# Fitting a helical minibinder to NusG

This site on NusG, a transcription termination/antitermination protein from Clostridiaceae, mixes aromatic rings with charged side chains and exposed backbone groups. A binder must cover the oily parts without burying polar groups that have no partner. All structures and outcomes here are computed by structure prediction, not measured.

Target sequence: MSWYAIFVKTGEEDVVGQYIHYHFHQSEYNLIIPKKKMNERREGKLYSVVKTLFPGYVFINIEMSVNMYYIINQIPKVYKILNNSCEFYSKINNAEIEPILRLIPENNIIDYSKVFMENSKIHVESGPLKGFEGLIKKIDKRKSRAKIALNFMGSEKLVELGIELITLADEKNKYK

Starting binder, 63 residues: GIITPSDILYYYEQGDYYEALLLFIKKFYADEVKNLEGLDDVEEETLDFIKGQLKDVIRLERN

Computed backbone of the complex, before any changes:
């Protein structure tokens, strides 16, 4: 079985997932639509919301066949399965999909990471970004977000994840 | 009118990246980005992600 990316209309990811559920037996596939918690500011207040990690993408682990490809391609709001030249569908490279799968918890919602700055370097104290500090491109302190780079099918996707920015004093007080 | 992925590819190939991105958002983000008059109406973080998506659409249409 291999992982594939299905490009769909943004906001219709869960609906496409429902169509896949009705067309295939549950033993034939695994499907993920990764989500993330993040802060949104509305009228000066921060609210925690859940958003799709990769808007417009559904990931499916399946033993793909031409018949299954045609069924998926005919689902409303599906545009295409990502492919390389001269192929109908192409598996996502394991080196690309593995980091993505490691970030995603069992409930498919990436929680906040606790982050602090020391000597102008970003450190992850806890959370999904622990061990992924090298993927962090920048921190937005006001919005409590980290921008990270992830790749699949040979293209970079810049995504934001929710963080809790803590101070070094907060980190030390945790153990007192 | 109806916007097709081939319309997006056309402007991309002409080097009109502004129009290619605008059409991309109008086609794939119609319900997510309201009152779209230009790219200034779109948050920078959203544009950063969409630029990666645009490359996928360009590759798919070239195939």
């Amino acid at each position: 079985m291999s992982w594939y990316a299905i490009f769909v209309k943004t906001g219709e990811e869960d609906v496409v997932g429902q169509y896949i559920h009705y067309h295939f037996h549950q033993s034939e596939y695994n499907l993920i639509i990764p989500k993330k918690k993040m802060n949104e500011r509305r009228e000066g207040k921060l609210y925690s919301v859940v958003k799709t990690l990769f808007p417009g993408y559904v990931f499916i682990n399946i033993e793909m066949s031409v018949n299954m490809y045609y069924i998926i391609n005919q689902i409303p709001k599906v545009y295409k399965i990502l492919n390389n030249s001269c192929e109908f569908y192409s598996k996502i490279n394991n080196a690309e999909i593995e980091p993505i799968l490691r970030l995603i918890p069992e409930n498919n919602i990436i929680d906040y990471s606790k982050v602090f700055m020391e000597n102008s370097k970003i450190h992850v104290e806890s959370g999904p970004l622990k061990g992924f500090e090298g993927l962090i491109k920048k921190i937005d302190k006001r919005k409590s977000r980290a921008k990270i780079a992830l790749n699949f099918m040979g293209s970079e996707k810049l995504v934001e994840l929710g963080i809790e920015l803590i101070t070094l004093a907060d980190e030390k007080n945790k153990y007192k | 009118g109806i916007i097709t992925p081939s319309d997006i590819l056309y402007y991309y190939e002409q080097g009109d990246y502004y129009e290619a991105l605008l059409l991309f958002i109008k086609k794939f983000y119609a319900d997510e980005v309201k009152n779209l008059e230009g790219l200034d109406d779109v948050e920078e973080e959203t544009l950063d992600f969409i630029k990666g998506q645009l490359k996928d659409v360009i590759r798919l249409e070239r195939n």

Each candidate changes binder residues in the current lead, initially the starting design, and is compared with that lead.

## Tryptophan in place of Glu45, lysine in place of Gly52

On the binder's third helix, Glu45 lies against the target's like-charged Glu160, and Gly52 grazes target residues 155–157. The candidate is a much poorer predicted binder, with no reliable placement. Either larger side chain might crowd the interface.

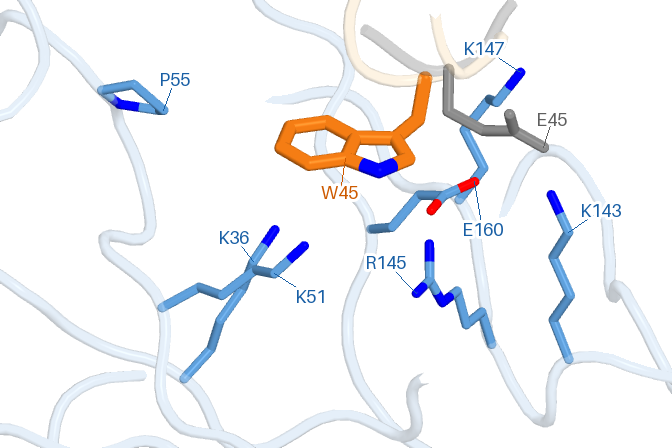
Tryptophan in place of Glu45, overlaid on the earlier pose near target Lys36, Arg145 and Glu160, with old side chains gray, new ones orange and target residues blue. These views use one predicted model apiece and draw its polar contacts as dashes; the text goes by what most predictions agree on, which may be fewer bonds.

## Serine in place of Asp56 and of Asn63

Asp56, in the third helix, hydrogen-bonds to NusG's Tyr57 and Ser155 and pairs with its Lys157. Terminal Asn63 hydrogen-bonds to target Asn83. Predicted affinity decreases sharply, and the pose is uncertain. Serine probably lacks the reach and charge to replace the aspartate, though either change could contribute.

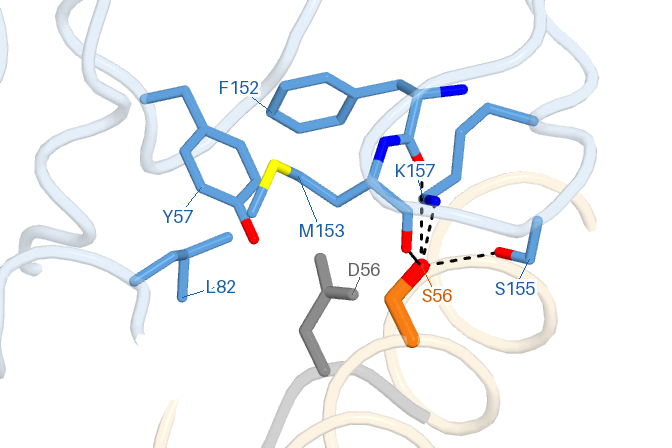
Serine in place of Asp56, with target Tyr57, Ser155 and Lys157.

## Isoleucine in place of Gln53, valine in place of Asp56

Gln53, one turn before Asp56, hydrogen-bonds to the backbone of target Pro55 and rests on target Tyr57. This pair gives a far poorer predicted binder without a dependable pose. Neither new side chain can hydrogen-bond, which may leave polar target groups unsatisfied.

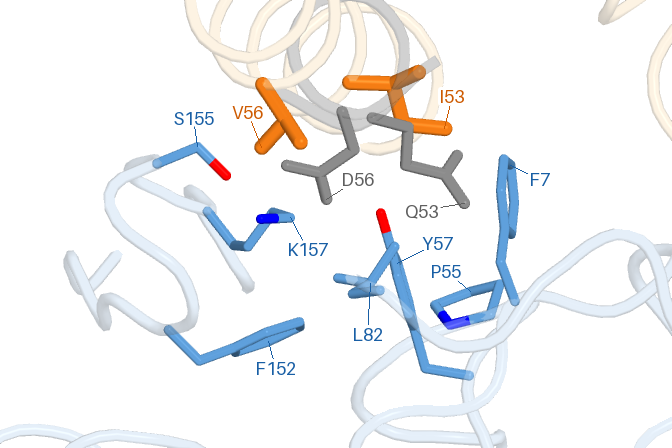
Isoleucine in place of Gln53 and valine in place of Asp56, overlaid on the earlier pose near target Pro55, Tyr57 and Lys157.

## Leucine in place of Lys27, phenylalanine in place of Val57

Lys27, in the second helix, brushes NusG's Tyr79, while Val57, in the third, touches its Phe7. Predicted affinity increases, and this becomes the current lead. Leu27 only skims target Lys9, but Phe57 reaches both target rings, and binder Asp56 and Leu60 now meet Phe7 too. Fuller aromatic coverage is a plausible reason, although neither change is tested alone.

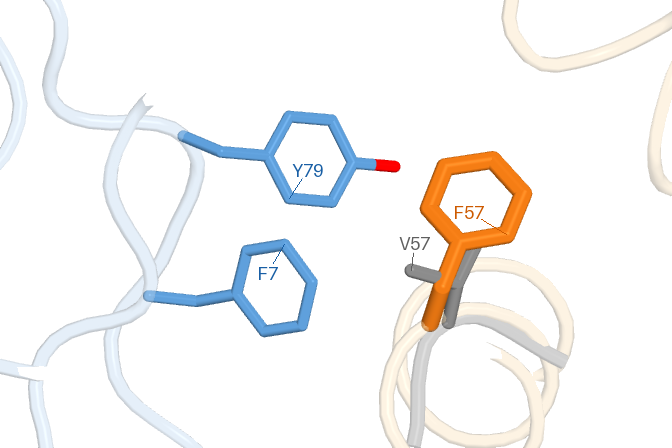
Phenylalanine in place of Val57, with target Phe7 and Tyr79.

## Glutamate in place of Asp48, glutamine in place of Asn63

Asp48, on the third helix, pairs with target Lys147 and touches target Leu158; Asn63 holds target Asn83. The result is a much poorer predicted binder that cannot be placed reliably. Both changes preserve chemistry while adding length, so geometry may matter at either position.

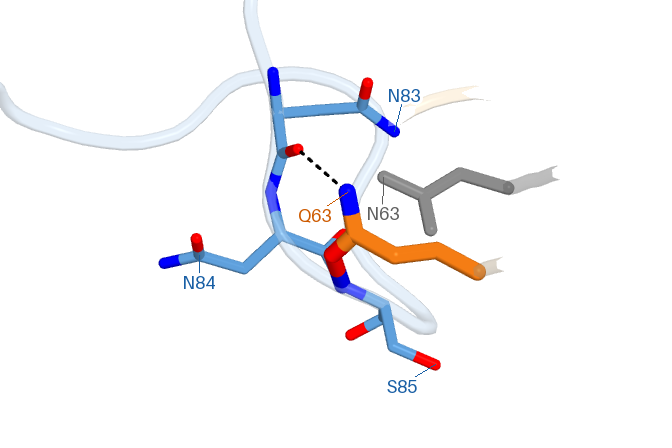
Glutamine in place of Asn63, with target Asn83, Asn84 and Ser85.

## Tryptophan in place of Phe28, isoleucine in place of Tyr29

Phe28 ends the second helix against NusG's Phe7 and Tyr79, its backbone bonded to that of target Thr10. Tyr29, in the following loop, also touches Thr10. Predicted affinity decreases steeply. These contacts survive, and Trp28 adds a hydrogen bond to target Val8's backbone, but binder Asp56 leaves Phe7. The larger ring may displace its neighbors, though the contacts do not settle this.

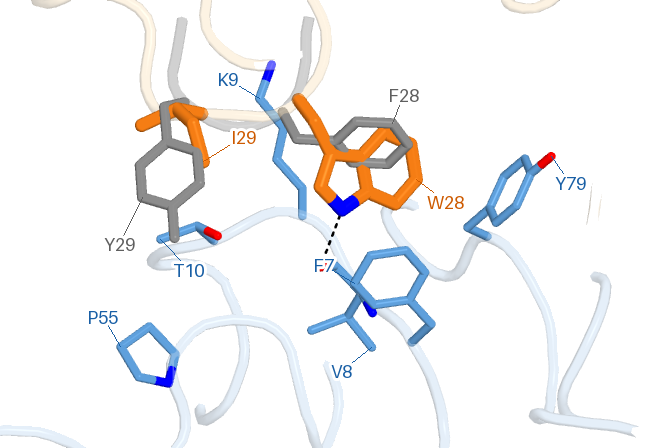
Tryptophan in place of Phe28 and isoleucine in place of Tyr29, with target Phe7, Val8, Thr10 and Tyr79.

## Glutamine in place of Tyr29, valine in place of Gln53

Tyr29 leans on target Thr10, and Gln53 bonds to target Pro55's backbone. The candidate is a far poorer predicted binder, its pose unresolved. Valine cannot make that bond and favors helices less than glutamine; the lost ring could matter too.

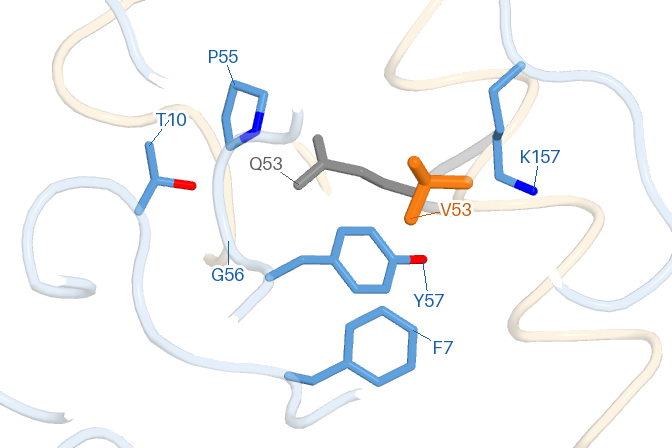
Valine in place of Gln53, with target Pro55 and Tyr57.

## Phenylalanine in place of Tyr29, leucine in place of Phe57

Tyr29 covers target Thr10, while Phe57 spans target Phe7 and Tyr79. Predicted affinity decreases greatly. Both replacements keep those partners, but binder Leu60 loses Phe7 and binder Asn63 loosens its hold on target Asn83. Leucine may fill this space less well, or the tyrosine hydroxyl may be missed.

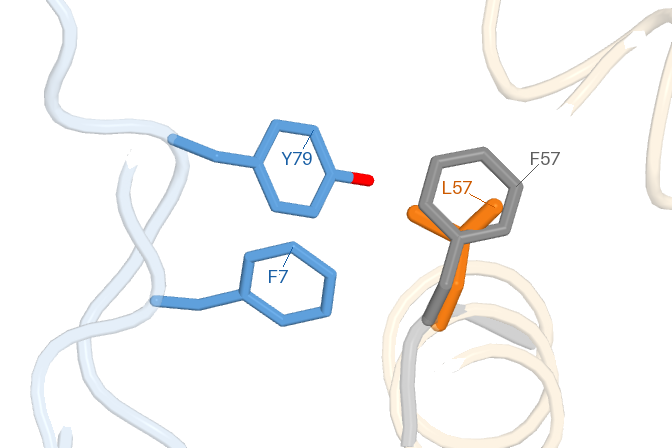
Leucine in place of Phe57, with target Phe7 and Tyr79.

## Aspartate in place of Glu43, glutamine in place of Asn63

Loop residue Glu43 sits at the fringe of NusG's Lys143 and Arg145, and Asn63 bonds to its Asn83. This is a much poorer predicted binder, with no trustworthy pose. The contacts offer no clear explanation.

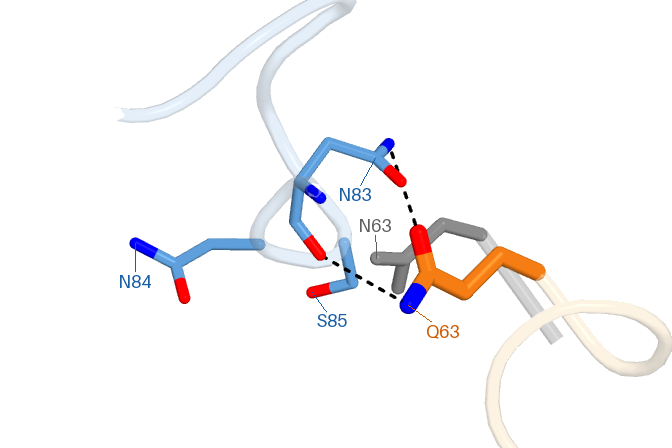
Glutamine in place of Asn63, beside target Asn83 and Ser85.

## Aspartate in place of Pro5, leucine in place of Glu61

Pro5, in the first helix, grazes target Tyr79. Glu61, in the third, hydrogen-bonds to that tyrosine and pairs with target Lys80. Predicted affinity decreases sharply, leaving the placement uncertain. Leucine can make neither polar interaction, and Asp5 may bring unwelcome charge near the ring.

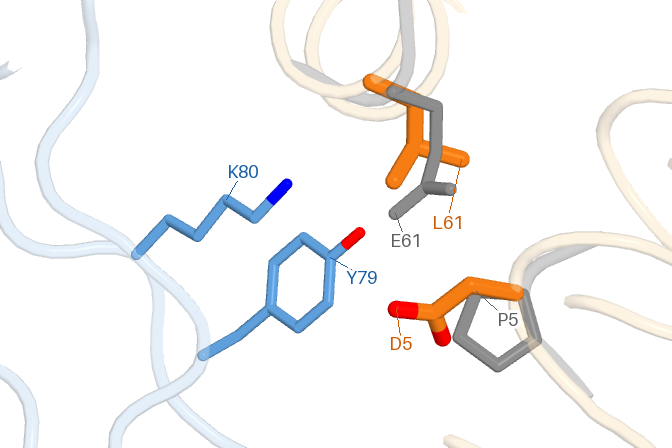
Aspartate in place of Pro5 and leucine in place of Glu61, overlaid on the earlier pose near target Tyr79 and Lys80.

## Alanine in place of Ile50, glutamine in place of Asn63

Ile50, in the third helix, has no consistent target contact; Asn63 bonds to target Asn83. The candidate is a better predicted binder and becomes the current lead. Ala50 also lacks a steady partner, while Gln63 bonds to Asn83 and touches target Ser85. Binder Glu44 gains a salt bridge to target Lys147, and binder Glu45 trades target Lys143 for Lys36 and Lys51. Since Gln63 also appeared in much poorer predicted binders, the accompanying change matters; perhaps alanine lets the helix settle differently.

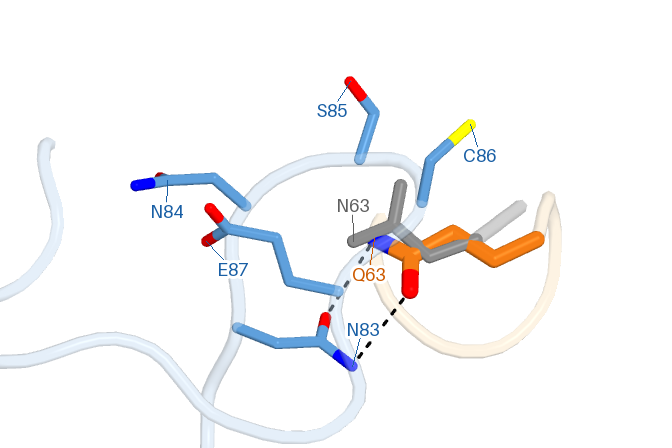
Glutamine in place of Asn63, with target Asn83, Ser85 and Glu87.

## Tyrosine in place of Phe28, histidine in place of Glu61

Phe28 contacts NusG's Phe7 and Tyr79, and Glu61 hydrogen-bonds to the latter. Predicted affinity decreases substantially. Tyr28 keeps both rings, but His61 finds no stable partner, and binder Asp56, Phe57 and Leu60 all leave Phe7. The added hydroxyl or the lost bond may unseat the third helix.

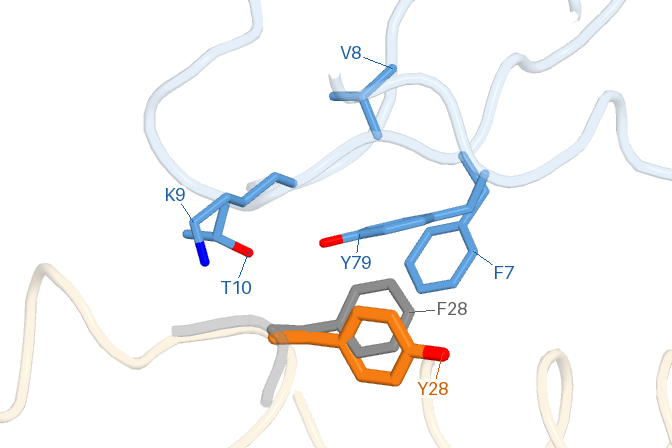
Tyrosine in place of Phe28, with target Phe7, Thr10 and Tyr79.

## Lysine in place of Glu45, serine in place of Gln53

Glu45 now pairs with target Lys36, Lys51 and Arg145, while Gln53 bonds to target Pro55. Together the changes make a far poorer predicted binder. Lys45 pairs with target Glu40 but faces Lys51 and Arg145, and Ser53 bonds to target Tyr57 instead of Pro55. Charge repulsion and shorter reach are both plausible costs.

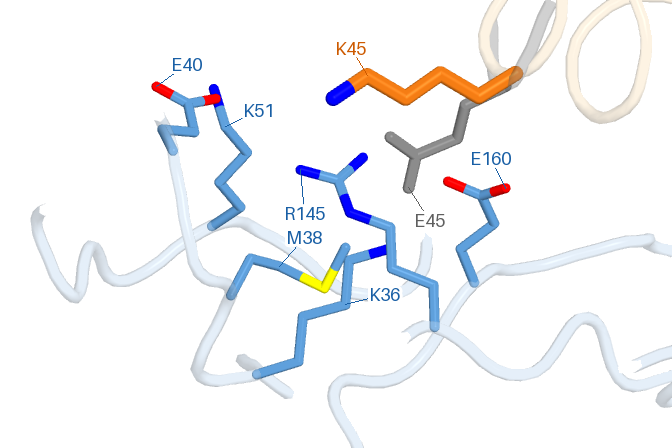
Lysine in place of Glu45, with target Glu40, Lys51 and Arg145.

## Glutamate in place of Ala30, lysine in place of Glu45

Loop residue Ala30 brushes target Lys9, and Glu45 engages the target's basic cluster. Predicted affinity decreases by a wide margin. Glu30 gains a salt bridge to Lys9, but Lys45 has none and sits near target Arg145. The recurring charge reversal is the likelier cause.

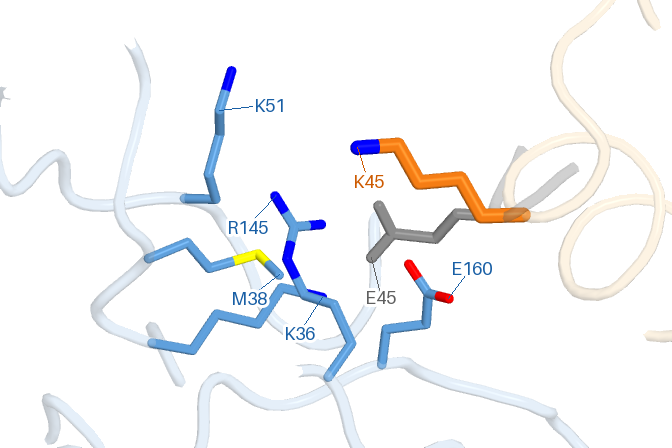
Lysine in place of Glu45, with target Lys36, Arg145 and Glu160.

## Tyrosine in place of Phe49, glycine in place of Asp56

Phe49, in the third helix, nestles among NusG's Phe54, Pro55, Tyr57, Lys157 and Val159. Asp56 binds its Tyr57, Ser155 and Lys157. The candidate is a much poorer predicted binder. Tyr49 bonds to Pro55's backbone but loses Tyr57, and Gly56 merely skims Ser155. Glycine removes the polar network and probably weakens the helix, so the tyrosine is hard to judge.

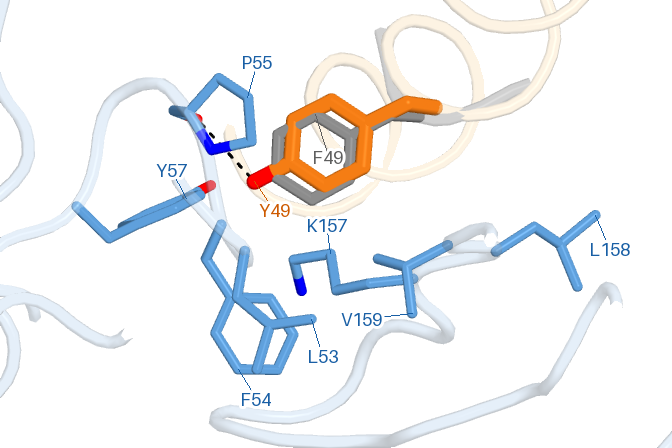
Tyrosine in place of Phe49, with target Phe54, Pro55, Tyr57 and Val159.

## Arginine in place of Glu45, glutamate in place of Asp56

Glu45 faces the target's basic cluster, and Asp56 fits among target Tyr57, Ser155 and Lys157. Predicted affinity decreases steeply, and no reliable pose emerges. Arginine may be repelled, while glutamate may overshoot the aspartate's partners.

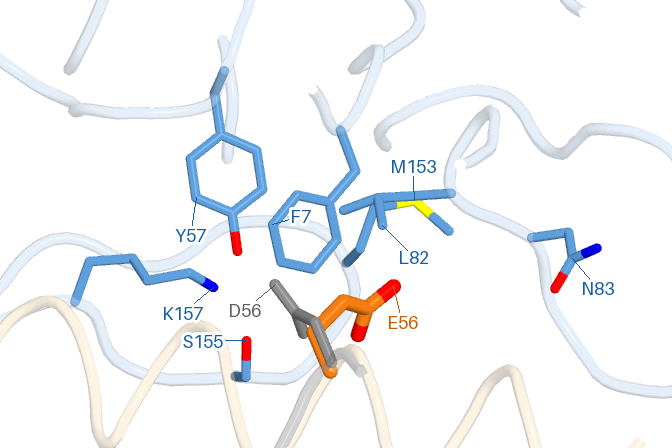
Glutamate in place of Asp56, overlaid on the earlier pose near target Tyr57, Ser155 and Lys157.

## Isoleucine in place of Phe24, tryptophan in place of Asp56

Phe24, in the second helix, rests on target Phe7, which Asp56 touches alongside its polar partners. This is a far poorer predicted binder, with an uncertain placement. Tryptophan probably crowds the polar site, and isoleucine may cover Phe7 less well.

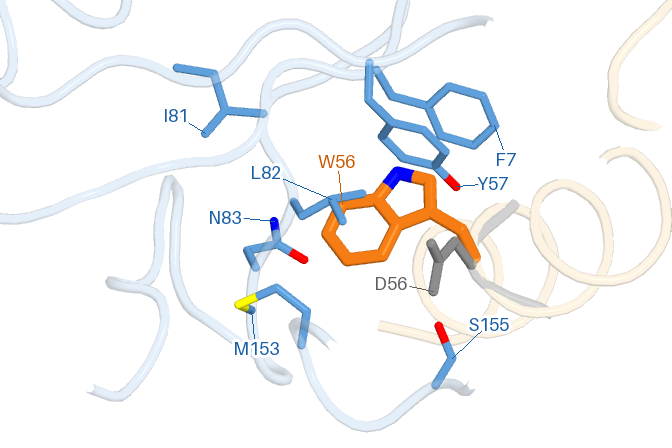
Tryptophan in place of Asp56, overlaid on the earlier pose near target Phe7, Tyr57 and Leu82.

## Tryptophan in place of Phe24, asparagine in place of Tyr29

Phe24 meets target Phe7, and Tyr29 meets target Thr10. Predicted affinity decreases. Both replacements keep their partners, but binder Phe28 and Phe57 lose Phe7, suggesting that the larger ring may push them aside.

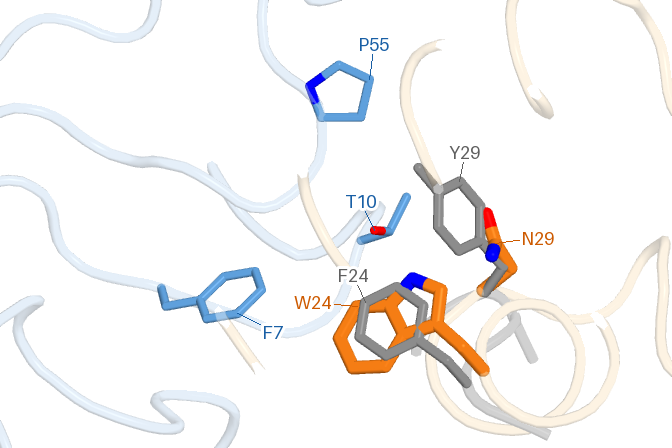
Tryptophan in place of Phe24 and asparagine in place of Tyr29, with target Phe7, Thr10 and Pro55.

## The resulting design

The best design carries Leu27, Ala50, Phe57 and Gln63. It is a much better predicted binder than the start, with a confidently modelled interface.

Final binder: GIITPSDILYYYEQGDYYEALLLFIKLFYADEVKNLEGLDDVEEETLDFAKGQLKDFIRLERQ

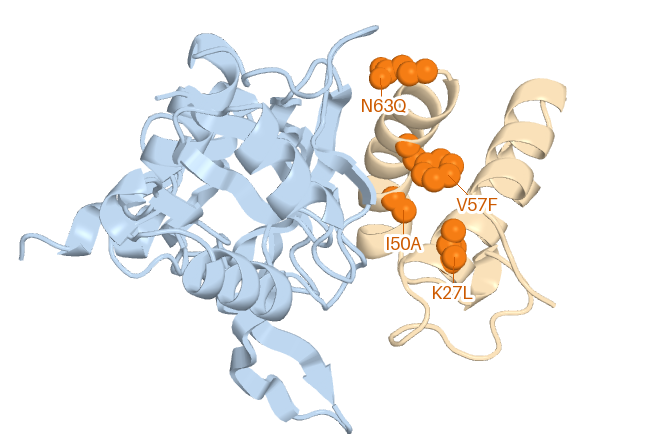
The final complex, target pale blue and binder pale orange, with side chains that differ from the start as orange spheres.

## What NusG wants from a binder

Because changes came in pairs, individual preferences remain inferences. The predictions favor phenylalanines at binder positions 24, 28 and 57, joined by Leu60, over the target's Phe7 and Tyr79 patch. Binder Phe49 covers the surface around target Phe54 and Val159, and binder Tyr29 rests on target Thr10.

Around these, they favor precisely sized polar groups: binder Asp56 for target Tyr57, Ser155 and Lys157, binder Gln53 for target Pro55's backbone, and binder Glu61 for target Tyr79. Acids at binder positions 44, 45 and 48 suit the target's lysines and Arg145. Binder Gln63 reaches target Asn83, but is favored only alongside Ala50.

The predictions argue against positive charge at binder position 45, replacing Asp56 or Gln53, and enlarging the rings at 24 and 28, where keeping or adding a local contact comes with lost packing nearby.